Sixteen Candidates for an Antibody Fv Against a Bacterial VRR-NUC Protein

The target was a VRR-NUC domain-containing protein from Bacteria, a member of a family of nuclease-like domains; the chain used may be one domain of a longer protein. The target sequence was: MASQKHQFIVGLVIKKIRQAGYEITAVDGKYPGLLGDKLPTPPTVLRHRPDVVGINEAGQVCIGEAKTEEDAFSKRTIEQIDDFSMLELNGFLCELTIGVPADIKTAFVSLLRSYGFISRKNINVFYVPSEIISDKTTKF

The binder was an antibody Fv, a VH paired with a VL, and residues are numbered sequentially along each chain. The starting VH and VL were: VH: EVQLQQSGTVLARPGASVKMSCEASGYSLTDHSLHWVKQRPGQGLEWIGAIDLESGKTSYIQKFKGKAKLTAVTSTTSVYMELSSLTNEDSAVYYCTLVDDEYGNYYWGQGTLVTVSA VL: EIVLTQSPVTLSVTPGDSVSLSCRASRDVHYQLHWFQQTSHESPRLLIKYGFLRASGIPSRFSGSGSGTDFTLSINSVETEDFGMYFCQQSEDDAYTFGGGTKLEIK

Folding the sequences together gives this model.
Amino acid sequence: MASQKHQFIVGLVIKKIRQAGYEITAVDGKYPGLLGDKLPTPPTVLRHRPDVVGINEAGQVCIGEAKTEEDAFSKRTIEQIDDFSMLELNGFLCELTIGVPADIKTAFVSLLRSYGFISRKNINVFYVPSEIISDKTTKF
Amino acid sequence: EVQLQQSGTVLARPGASVKMSCEASGYSLTDHSLHWVKQRPGQGLEWIGAIDLESGKTSYIQKFKGKAKLTAVTSTTSVYMELSSLTNEDSAVYYCTLVDDEYGNYYWGQGTLVTVSA
Amino acid sequence: EIVLTQSPVTLSVTPGDSVSLSCRASRDVHYQLHWFQQTSHESPRLLIKYGFLRASGIPSRFSGSGSGTDFTLSINSVETEDFGMYFCQQSEDDAYTFGGGTKLEIK
Repeated sequence: MASQKHQFIVGLVIKKIRQAGYEITAVDGKYPGLLGDKLPTPPTVLRHRPDVVGINEAGQVCIGEAKTEEDAFSKRTIEQIDDFSMLELNGFLCELTIGVPADIKTAFVSLLRSYGFISRKNINVFYVPSEIISDKTTKF
Repeated sequence: EVQLQQSGTVLARPGASVKMSCEASGYSLTDHSLHWVKQRPGQGLEWIGAIDLESGKTSYIQKFKGKAKLTAVTSTTSVYMELSSLTNEDSAVYYCTLVDDEYGNYYWGQGTLVTVSA
Repeated sequence: EIVLTQSPVTLSVTPGDSVSLSCRASRDVHYQLHWFQQTSHESPRLLIKYGFLRASGIPSRFSGSGSGTDFTLSINSVETEDFGMYFCQQSEDDAYTFGGGTKLEIK
């Protein structure tokens, strides 16, 4: 149940990252409708494995994460945000893109503010209305 | 489906040590830790410490450093807590709880009663 | 270590009443505050995680609110099975702590 919702949001994260000019190089899971051939699973980055990794033509890295109501507030999430948004690779600070259900937007914004993450301009959060989250019919 | 089974009641004398077990099933090793909680009769809950099931890293509240020792057996779902230098203050029910660090879910064992008497 | 102060210590009510239980933290725990129920002869049960999110299988009459240092557990229309102990617990620090508990008892 939670893994299907998580996978749907990962698919949206992939689309957002590609729209920002990144090519996906690693992804946790399979998204044949979005990413034809299988890509490797991302390696552990500092303390945690990201959901999505991409790189642009300049060599800048983007990391993607999907969260659900069930995991968005965990210490693991806080560590992922801190680690991935402070990482420098290839002479660039990494971009971090996070997909989160809209139903928890107010609380998630408050979480980011309380940990000082709101000031980090390389953190990009988008909010997914629950009406478009699909259980079993969305193919990526 | 997560199931935790704790070892049976312990009767001990002051100065002895006790080692109790917690066996957990129905979960993945990643992003889980096993925590121990003390409850004296008619009292509240007191956190002792935790062991990360993937890494084996332990943490303890200061009161229990040197008093409690947490270990886990590699490739099994068994965790042990050893309490040393027992006193009457150690008479309590000891719970283990499996914590899903990713989702914040807690699954509790049934408790182990420890009675320390002369 | 983070101290959690629960109030009131005891709350006496009639079934059908609505109640609120308070938990205050000695420093900012953000959303890392959870509520547990313990009825007699049983292990604790998770009710609310992260200050507001109901755990699986928990009836909707239970709700949580707050963040930072001040948290509230609300029970809308108390039922007879709700009487017992309620504990808050923080997971912000590596060393977790519990509040002292609130006893919900029948008037």

The structures described here were computed, and the outcomes were likewise predicted interface scores, not measured affinities.

In the starting model, the Fv sat over a target loop containing Glu70, Asp71, Phe73 and Ser74, and reached the helices on either side. The VH covered the charged part. Its Asp31 formed a salt bridge with target Arg76, Glu102 lay against the same arginine but close to the like-charged Asp71, and Tyr103 rested on Glu70 and Asp71. The VL covered the greasier part. Its Tyr31, Tyr50 and Phe52 gathered around target Phe73, with Tyr31 also reaching Ser110 and Leu111. At the edges, VL His30 and Glu92 met target Tyr115, and VL Asp94 formed a salt bridge with target Lys75.

The first candidate carried the VL mutation Y31H, in CDR-L1. The parent's Tyr31 lay against target Phe73, Ser110 and Leu111 and hydrogen-bonded to Ser110. What Y31H did, basically, was reduce predicted binding, and the parent was kept. In the model, His31 touched only Ser110, and the salt bridge between VL Asp94 and target Lys75 was also gone. Histidine is smaller and more polar than tyrosine, which probably suited the greasy surface of Phe73 and Leu111 less well.

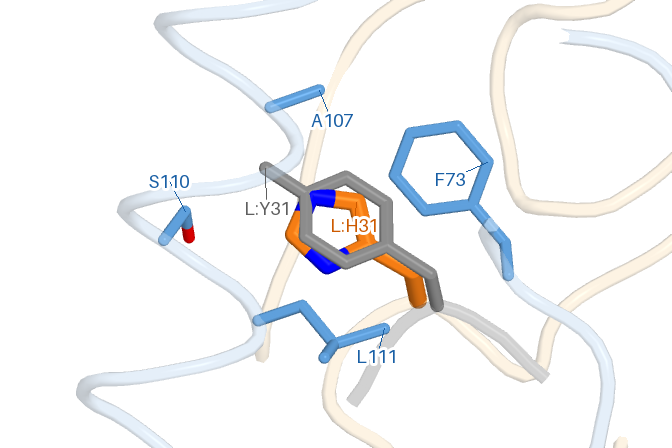
VL Y31H near target Phe73, Ala107, Ser110 and Leu111, with the old side chain in gray, the new one in orange and the target residues in blue. Only one of the repeated predictions is pictured each time, with dashes for its possible hydrogen bonds; the text goes by what most predictions agree on, which may be fewer bonds.

The second candidate carried VL K49N, at a framework position beside CDR-L2. In the parent, Lys49 made only slight contact with target Glu70. What was modeled in this case was K49N, and it appeared to impair binding to the target, so the parent stayed. Asn49 had no lasting contact with the target. A likely reason is the loss of a positive charge near an acidic residue, although the parent's contact was itself weak.

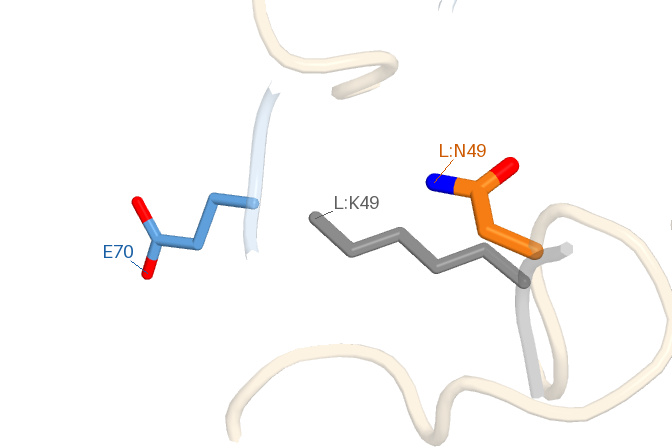
VL K49N near target Glu70.

The third candidate joined two VH mutations, D31G/D101N. Asp31, in CDR-H1, held target Arg76 through a salt bridge, while Asp101, in CDR-H3, brushed Ser74 and Arg76. For the D31G/D101N variant, predicted binding to the target probably persisted about unchanged, and the parent was not replaced. Gly31 lost its hold on the target, while Asn101 kept light contacts with Ser74 and Arg76 and added one with Lys75. The salt bridge may have been worth little in this model, or the second mutation may have offset its loss; the pair cannot say which.

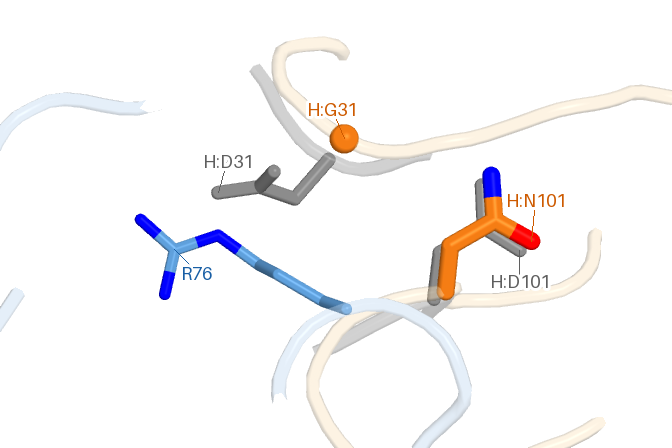
VH D101N and D31G near target Arg76.

The fourth candidate changed both chains, with VH Y103L and VL Q32I. Tyr103 rested on target Glu70 and Asp71, and Gln32 used its side chain to hydrogen-bond to the backbone of Phe73. What Y103L/Q32I did, basically, was reduce predicted binding by a wide margin, and the parent was retained. The model did not place either new side chain reliably, so there are no new contacts to interpret. Both replacements are greasy and cannot hydrogen-bond through their side chains, a plausible handicap here, but the share owed to each is unknown.

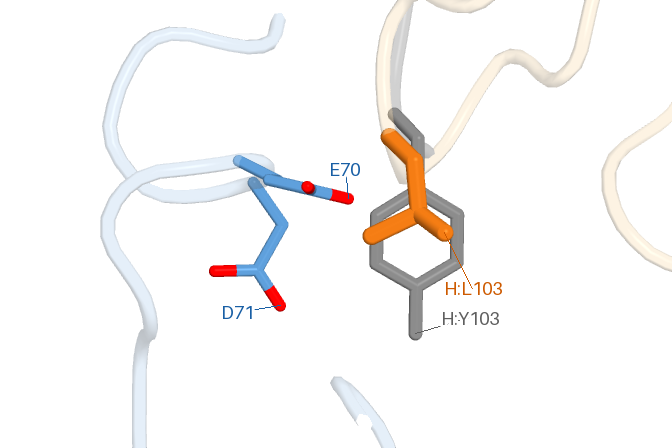
VH Y103L near target Glu70 and Asp71.

The fifth candidate carried VH E102S, in CDR-H3. Glu102 lay against target Arg76, came close to the like-charged Asp71, and hydrogen-bonded to Ser74 through its own backbone. What was modeled in this case was E102S, and it appeared to leave binding to the target about as it was; the parent remained. Ser102 kept the backbone hydrogen bond and formed another with Arg76. Losing the negative charge probably removed both an attraction to Arg76 and a repulsion from Asp71, which may have roughly cancelled.

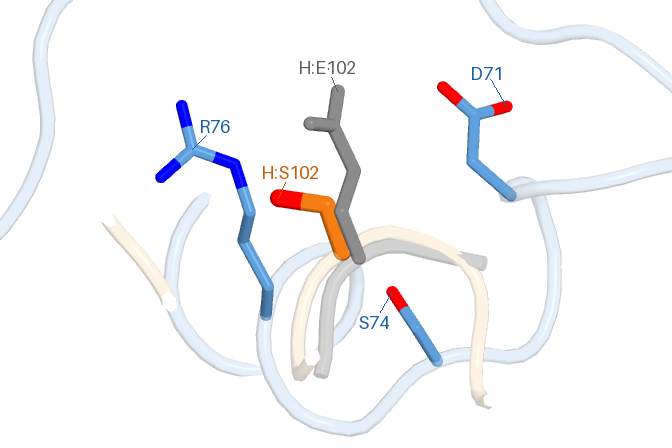
VH E102S near target Asp71, Ser74 and Arg76.

The sixth candidate carried VL Y50N, in CDR-L2. Tyr50 lay against target Phe73 and Ser74. For the Y50N variant, predicted binding to the target probably persisted with little change, and the parent stayed in place. Asn50 still touched Phe73 and its side chain hydrogen-bonded to that residue's backbone, though contact with Ser74 was lost. The new polar contact may have made up for the missing ring.

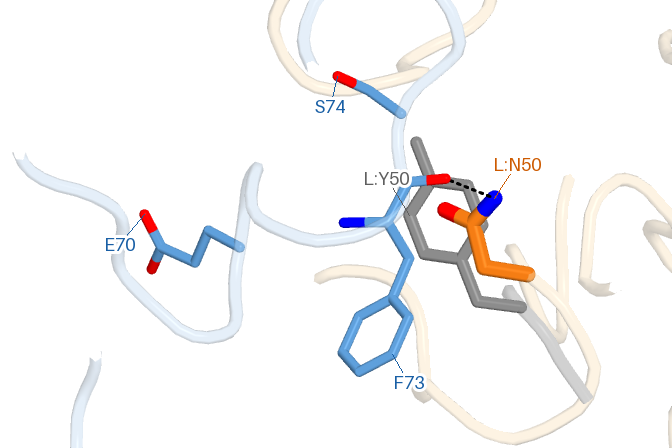
VL Y50N near target Glu70, Phe73 and Ser74.

The seventh candidate returned to VH position 102 with E102R, replacing the same glutamate near Asp71 and Arg76. What E102R did, basically, was boost predicted binding, and this candidate became the new parent. Arg102 formed a salt bridge with target Asp71 and a hydrogen bond with His6, and it kept the backbone hydrogen bond to Ser74. It still lay against Arg76, now as a like charge. The probable gain was an attraction to Asp71 where there had been a repulsion, enough to outweigh the crowding of two arginines.

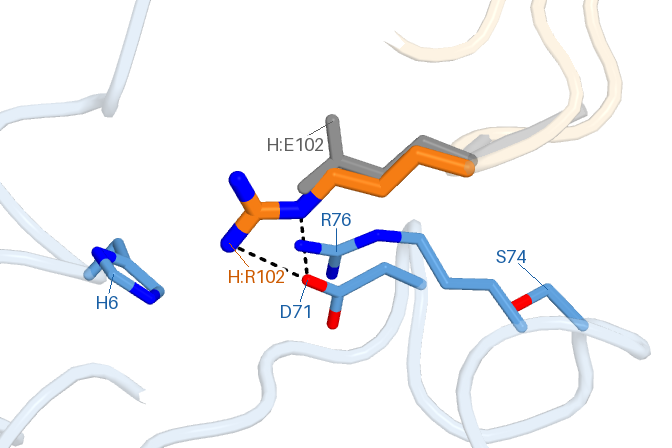
VH E102R near target His6, Asp71, Ser74 and Arg76.

The eighth candidate, built on the parent with Arg102, carried VL Y50L. Tyr50 still lay against target Phe73 and Ser74. What was modeled in this case was Y50L, and it appeared to impair binding to the target, so the parent was unchanged. Leu50 touched the same two residues, but VL Tyr31 lost its contact and hydrogen bond with Ser110. Leucine has neither the ring of tyrosine nor the polar group of asparagine, which may explain why it fared less well.

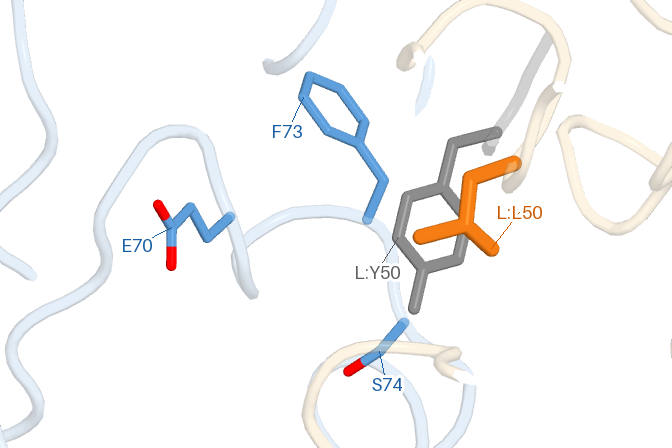
VL Y50L near target Glu70, Phe73 and Ser74.

The ninth candidate joined two VL mutations, Y50W/S91R. Tyr50 lay against Phe73 and Ser74, and Ser91, in CDR-L3, hydrogen-bonded to target Lys75 through its backbone. For the Y50W/S91R variant, predicted binding to the target probably improved, and both mutations passed into the new parent. Trp50 covered the same residues, and Arg91 kept the backbone hydrogen bond. Nearby, VL Tyr31 gained contact with Ala107 and VL Leu53 with Glu69, while VH Arg102 lost its hydrogen bonds to His6 and Ser74 and came near the like-charged Lys67. The larger aromatic surface of tryptophan may have helped, but this pair does not separate it from Arg91.

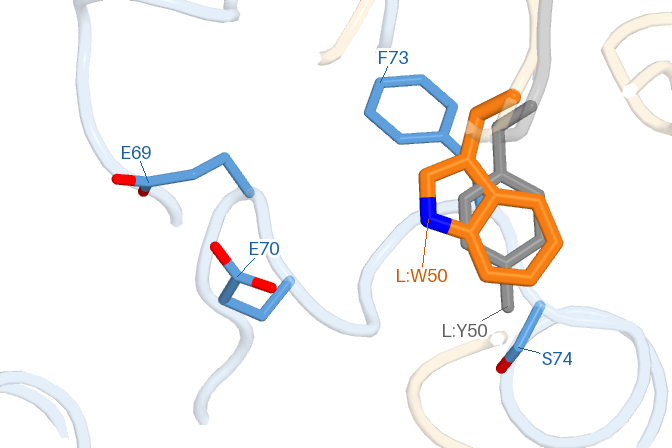
VL Y50W near target Glu69, Glu70, Phe73 and Ser74.

The tenth candidate carried VL K49Q. In the new parent, Lys49 was modeled in a salt bridge with target Glu70. What K49Q did, basically, was reduce predicted binding severely, and the parent was kept. Gln49 held no lasting contact with the target, although VL Phe52 gained one with Ala107. Glutamine is polar but uncharged, so the likely cost was the salt bridge.

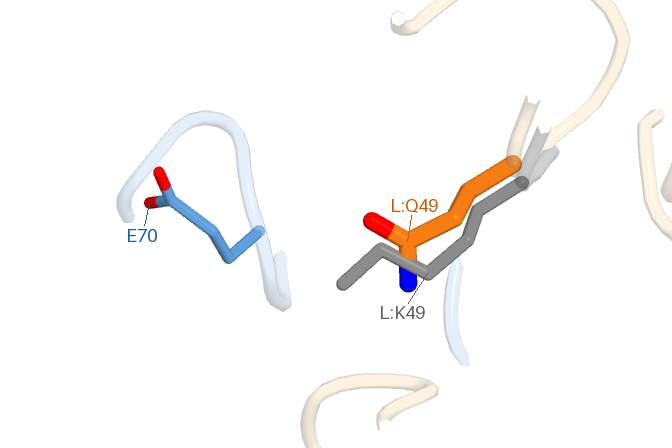
VL K49Q near target Glu70.

The eleventh candidate carried VH R102H. The parent's Arg102 formed a salt bridge with target Asp71 and lay against Arg76, with Lys67 also nearby. What was modeled in this case was R102H, and it appeared to impair binding to the target; the parent held its place. His102 hydrogen-bonded to Asp71 and still touched Arg76, but the salt bridge between VH Asp31 and Arg76 disappeared. Histidine is often uncharged near neutral pH, so it was probably a weaker partner for Asp71.

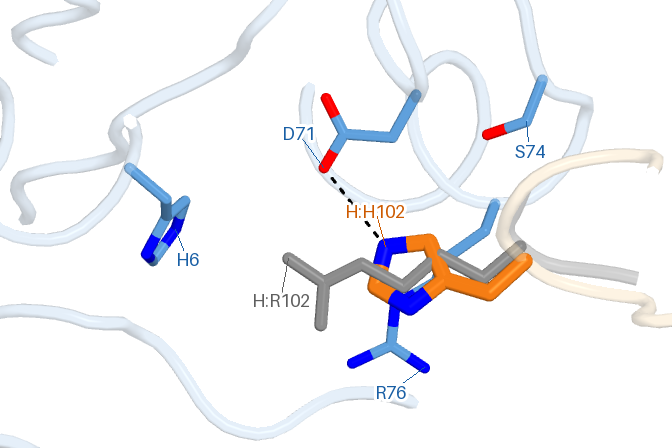
VH R102H near target His6, Asp71, Ser74 and Arg76.

The twelfth candidate joined VH R102W/Y103H. Arg102 made the contacts just described, and Tyr103 rested on target Glu70 and Asp71. For the R102W/Y103H variant, predicted binding to the target probably deteriorated, and the parent was not replaced. Trp102 lay against His48, Arg76 and Gln80, while His103 stayed on Glu70 and Asp71. VH Asp101 gained a salt bridge with Arg76. Losing the positive charge opposite Asp71 is a likely cause, though the two mutations were not tested apart.

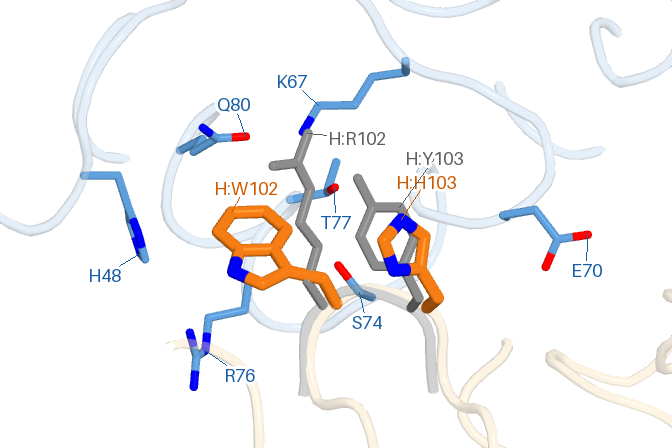
VH R102W and Y103H near target His48, Lys67, Glu70, Ser74, Arg76, Thr77 and Gln80.

The thirteenth candidate carried VL W50Y, restoring the starting residue while leaving Arg91 in place. Trp50 lay against Phe73 and Ser74. What W50Y did, basically, was reduce predicted binding, and the parent stayed. Tyr50 touched the same two residues, and VH Arg102 gained contact with Asp71. The listed contacts do not explain the drop; tryptophan's larger aromatic surface is a possible reason.

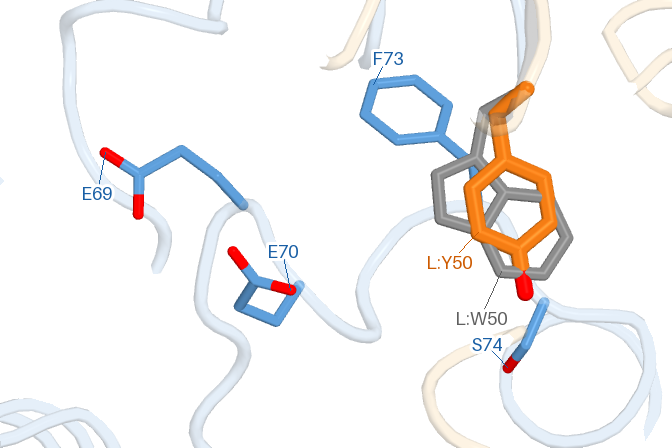
VL W50Y near target Glu69, Glu70, Phe73 and Ser74.

The fourteenth candidate carried VH Y103R. Tyr103 rested on target Glu70 and Asp71. What was modeled in this case was Y103R, and it appeared to leave binding to the target about the same, so the parent was retained. Arg103 kept its contact with Glu70 but not with Asp71, and VH Arg102 no longer sat close to Lys67. A positive charge beside Glu70 may have compensated for the lost ring.

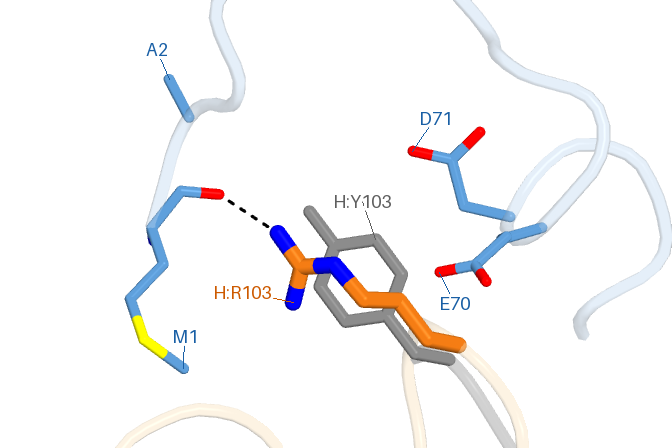
VH Y103R near target Met1, Ala2, Glu70 and Asp71.

The fifteenth candidate joined VL W50Y/F52L. Trp50 lay against Phe73 and Ser74, and Phe52 against Phe73. For the W50Y/F52L variant, predicted binding to the target probably deteriorated, and the parent remained. Tyr50 and Leu52 kept those contacts, and VL Gln32 gained one with Lys75. However, the VH Asp31 salt bridge with Arg76 and a backbone hydrogen bond from VL Asp93 to Lys75 were lost. W50Y alone had also lowered the prediction, so any separate effect of F52L remains unknown.

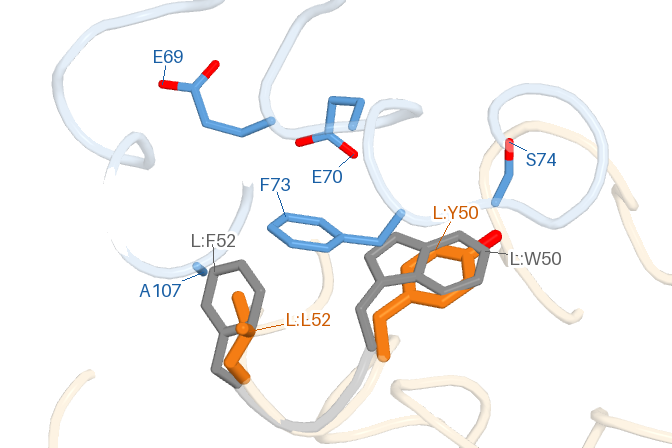
VL W50Y and F52L near target Glu69, Glu70, Phe73, Ser74 and Ala107.

The sixteenth candidate carried VL H30K, in CDR-L1. His30 lay against target Ser114 and Tyr115 and hydrogen-bonded to Tyr115. What H30K did, basically, was leave predicted binding about as it was, and the parent was kept. Lys30 still lay against Tyr115 but lost the hydrogen bond and the contact with Ser114. Those contacts probably counted for little in the prediction.

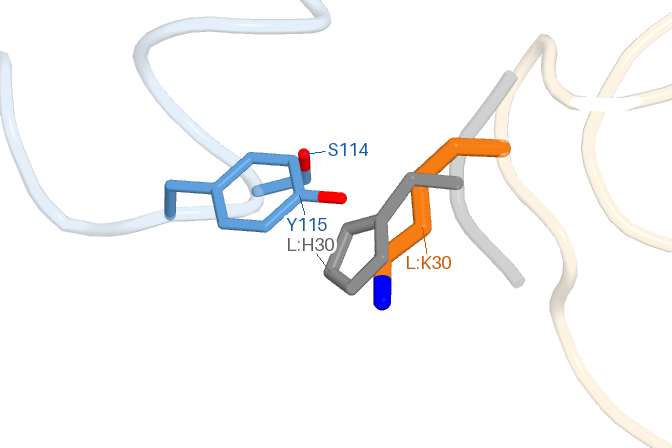
VL H30K near target Ser114 and Tyr115.

The best design overall was therefore the parent from the ninth candidate, which carried VH E102R with VL Y50W and S91R. It was predicted to bind better than the starting design, with moderate confidence in its modeled interface. Its VH and VL were: VH: EVQLQQSGTVLARPGASVKMSCEASGYSLTDHSLHWVKQRPGQGLEWIGAIDLESGKTSYIQKFKGKAKLTAVTSTTSVYMELSSLTNEDSAVYYCTLVDDRYGNYYWGQGTLVTVSA VL: EIVLTQSPVTLSVTPGDSVSLSCRASRDVHYQLHWFQQTSHESPRLLIKWGFLRASGIPSRFSGSGSGTDFTLSINSVETEDFGMYFCQQREDDAYTFGGGTKLEIK

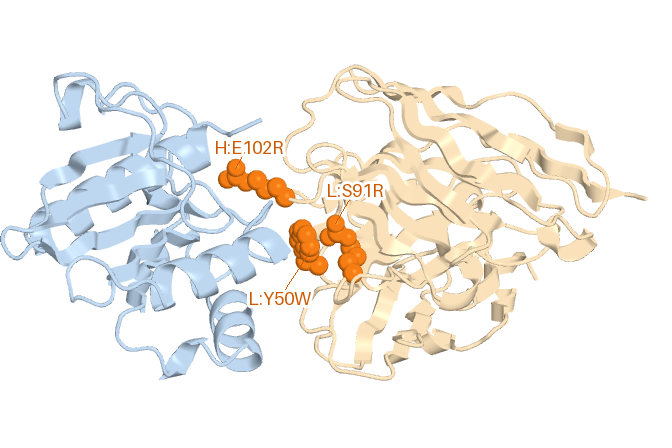
The whole final complex, with the target in pale blue, the binder in pale orange and the side chains that differ from the start shown as orange spheres.

For this target, the predictions favor matching charge at the acidic loop and aromatic cover over Phe73. VH position 102 wants an arginine facing Asp71: serine did no better than the original glutamate, and histidine fell short of arginine, as did tryptophan when paired with Y103H. VL position 49 wants a lysine near Glu70, since both neutral replacements were predicted to weaken binding. VL position 50 favors tryptophan over tyrosine, at least with Arg91 present; in the earlier parents, asparagine matched tyrosine and leucine fell below it. VL position 31 favors tyrosine over histidine against Phe73, Ser110 and Leu111.

Other positions allow more freedom or remain unsettled. VH position 103 accepted tyrosine or arginine, whereas leucine there is suspect only because it failed together with Q32I. VL position 30 accepted histidine or lysine. The value of VH Asp31, VL Gln32, VL Phe52 and VL Arg91 was never isolated. What the predictions advise against most clearly is removing the positive charges that face Glu70 and Asp71, or giving up the aromatic residues at VL positions 31 and 50 without a polar contact to replace them.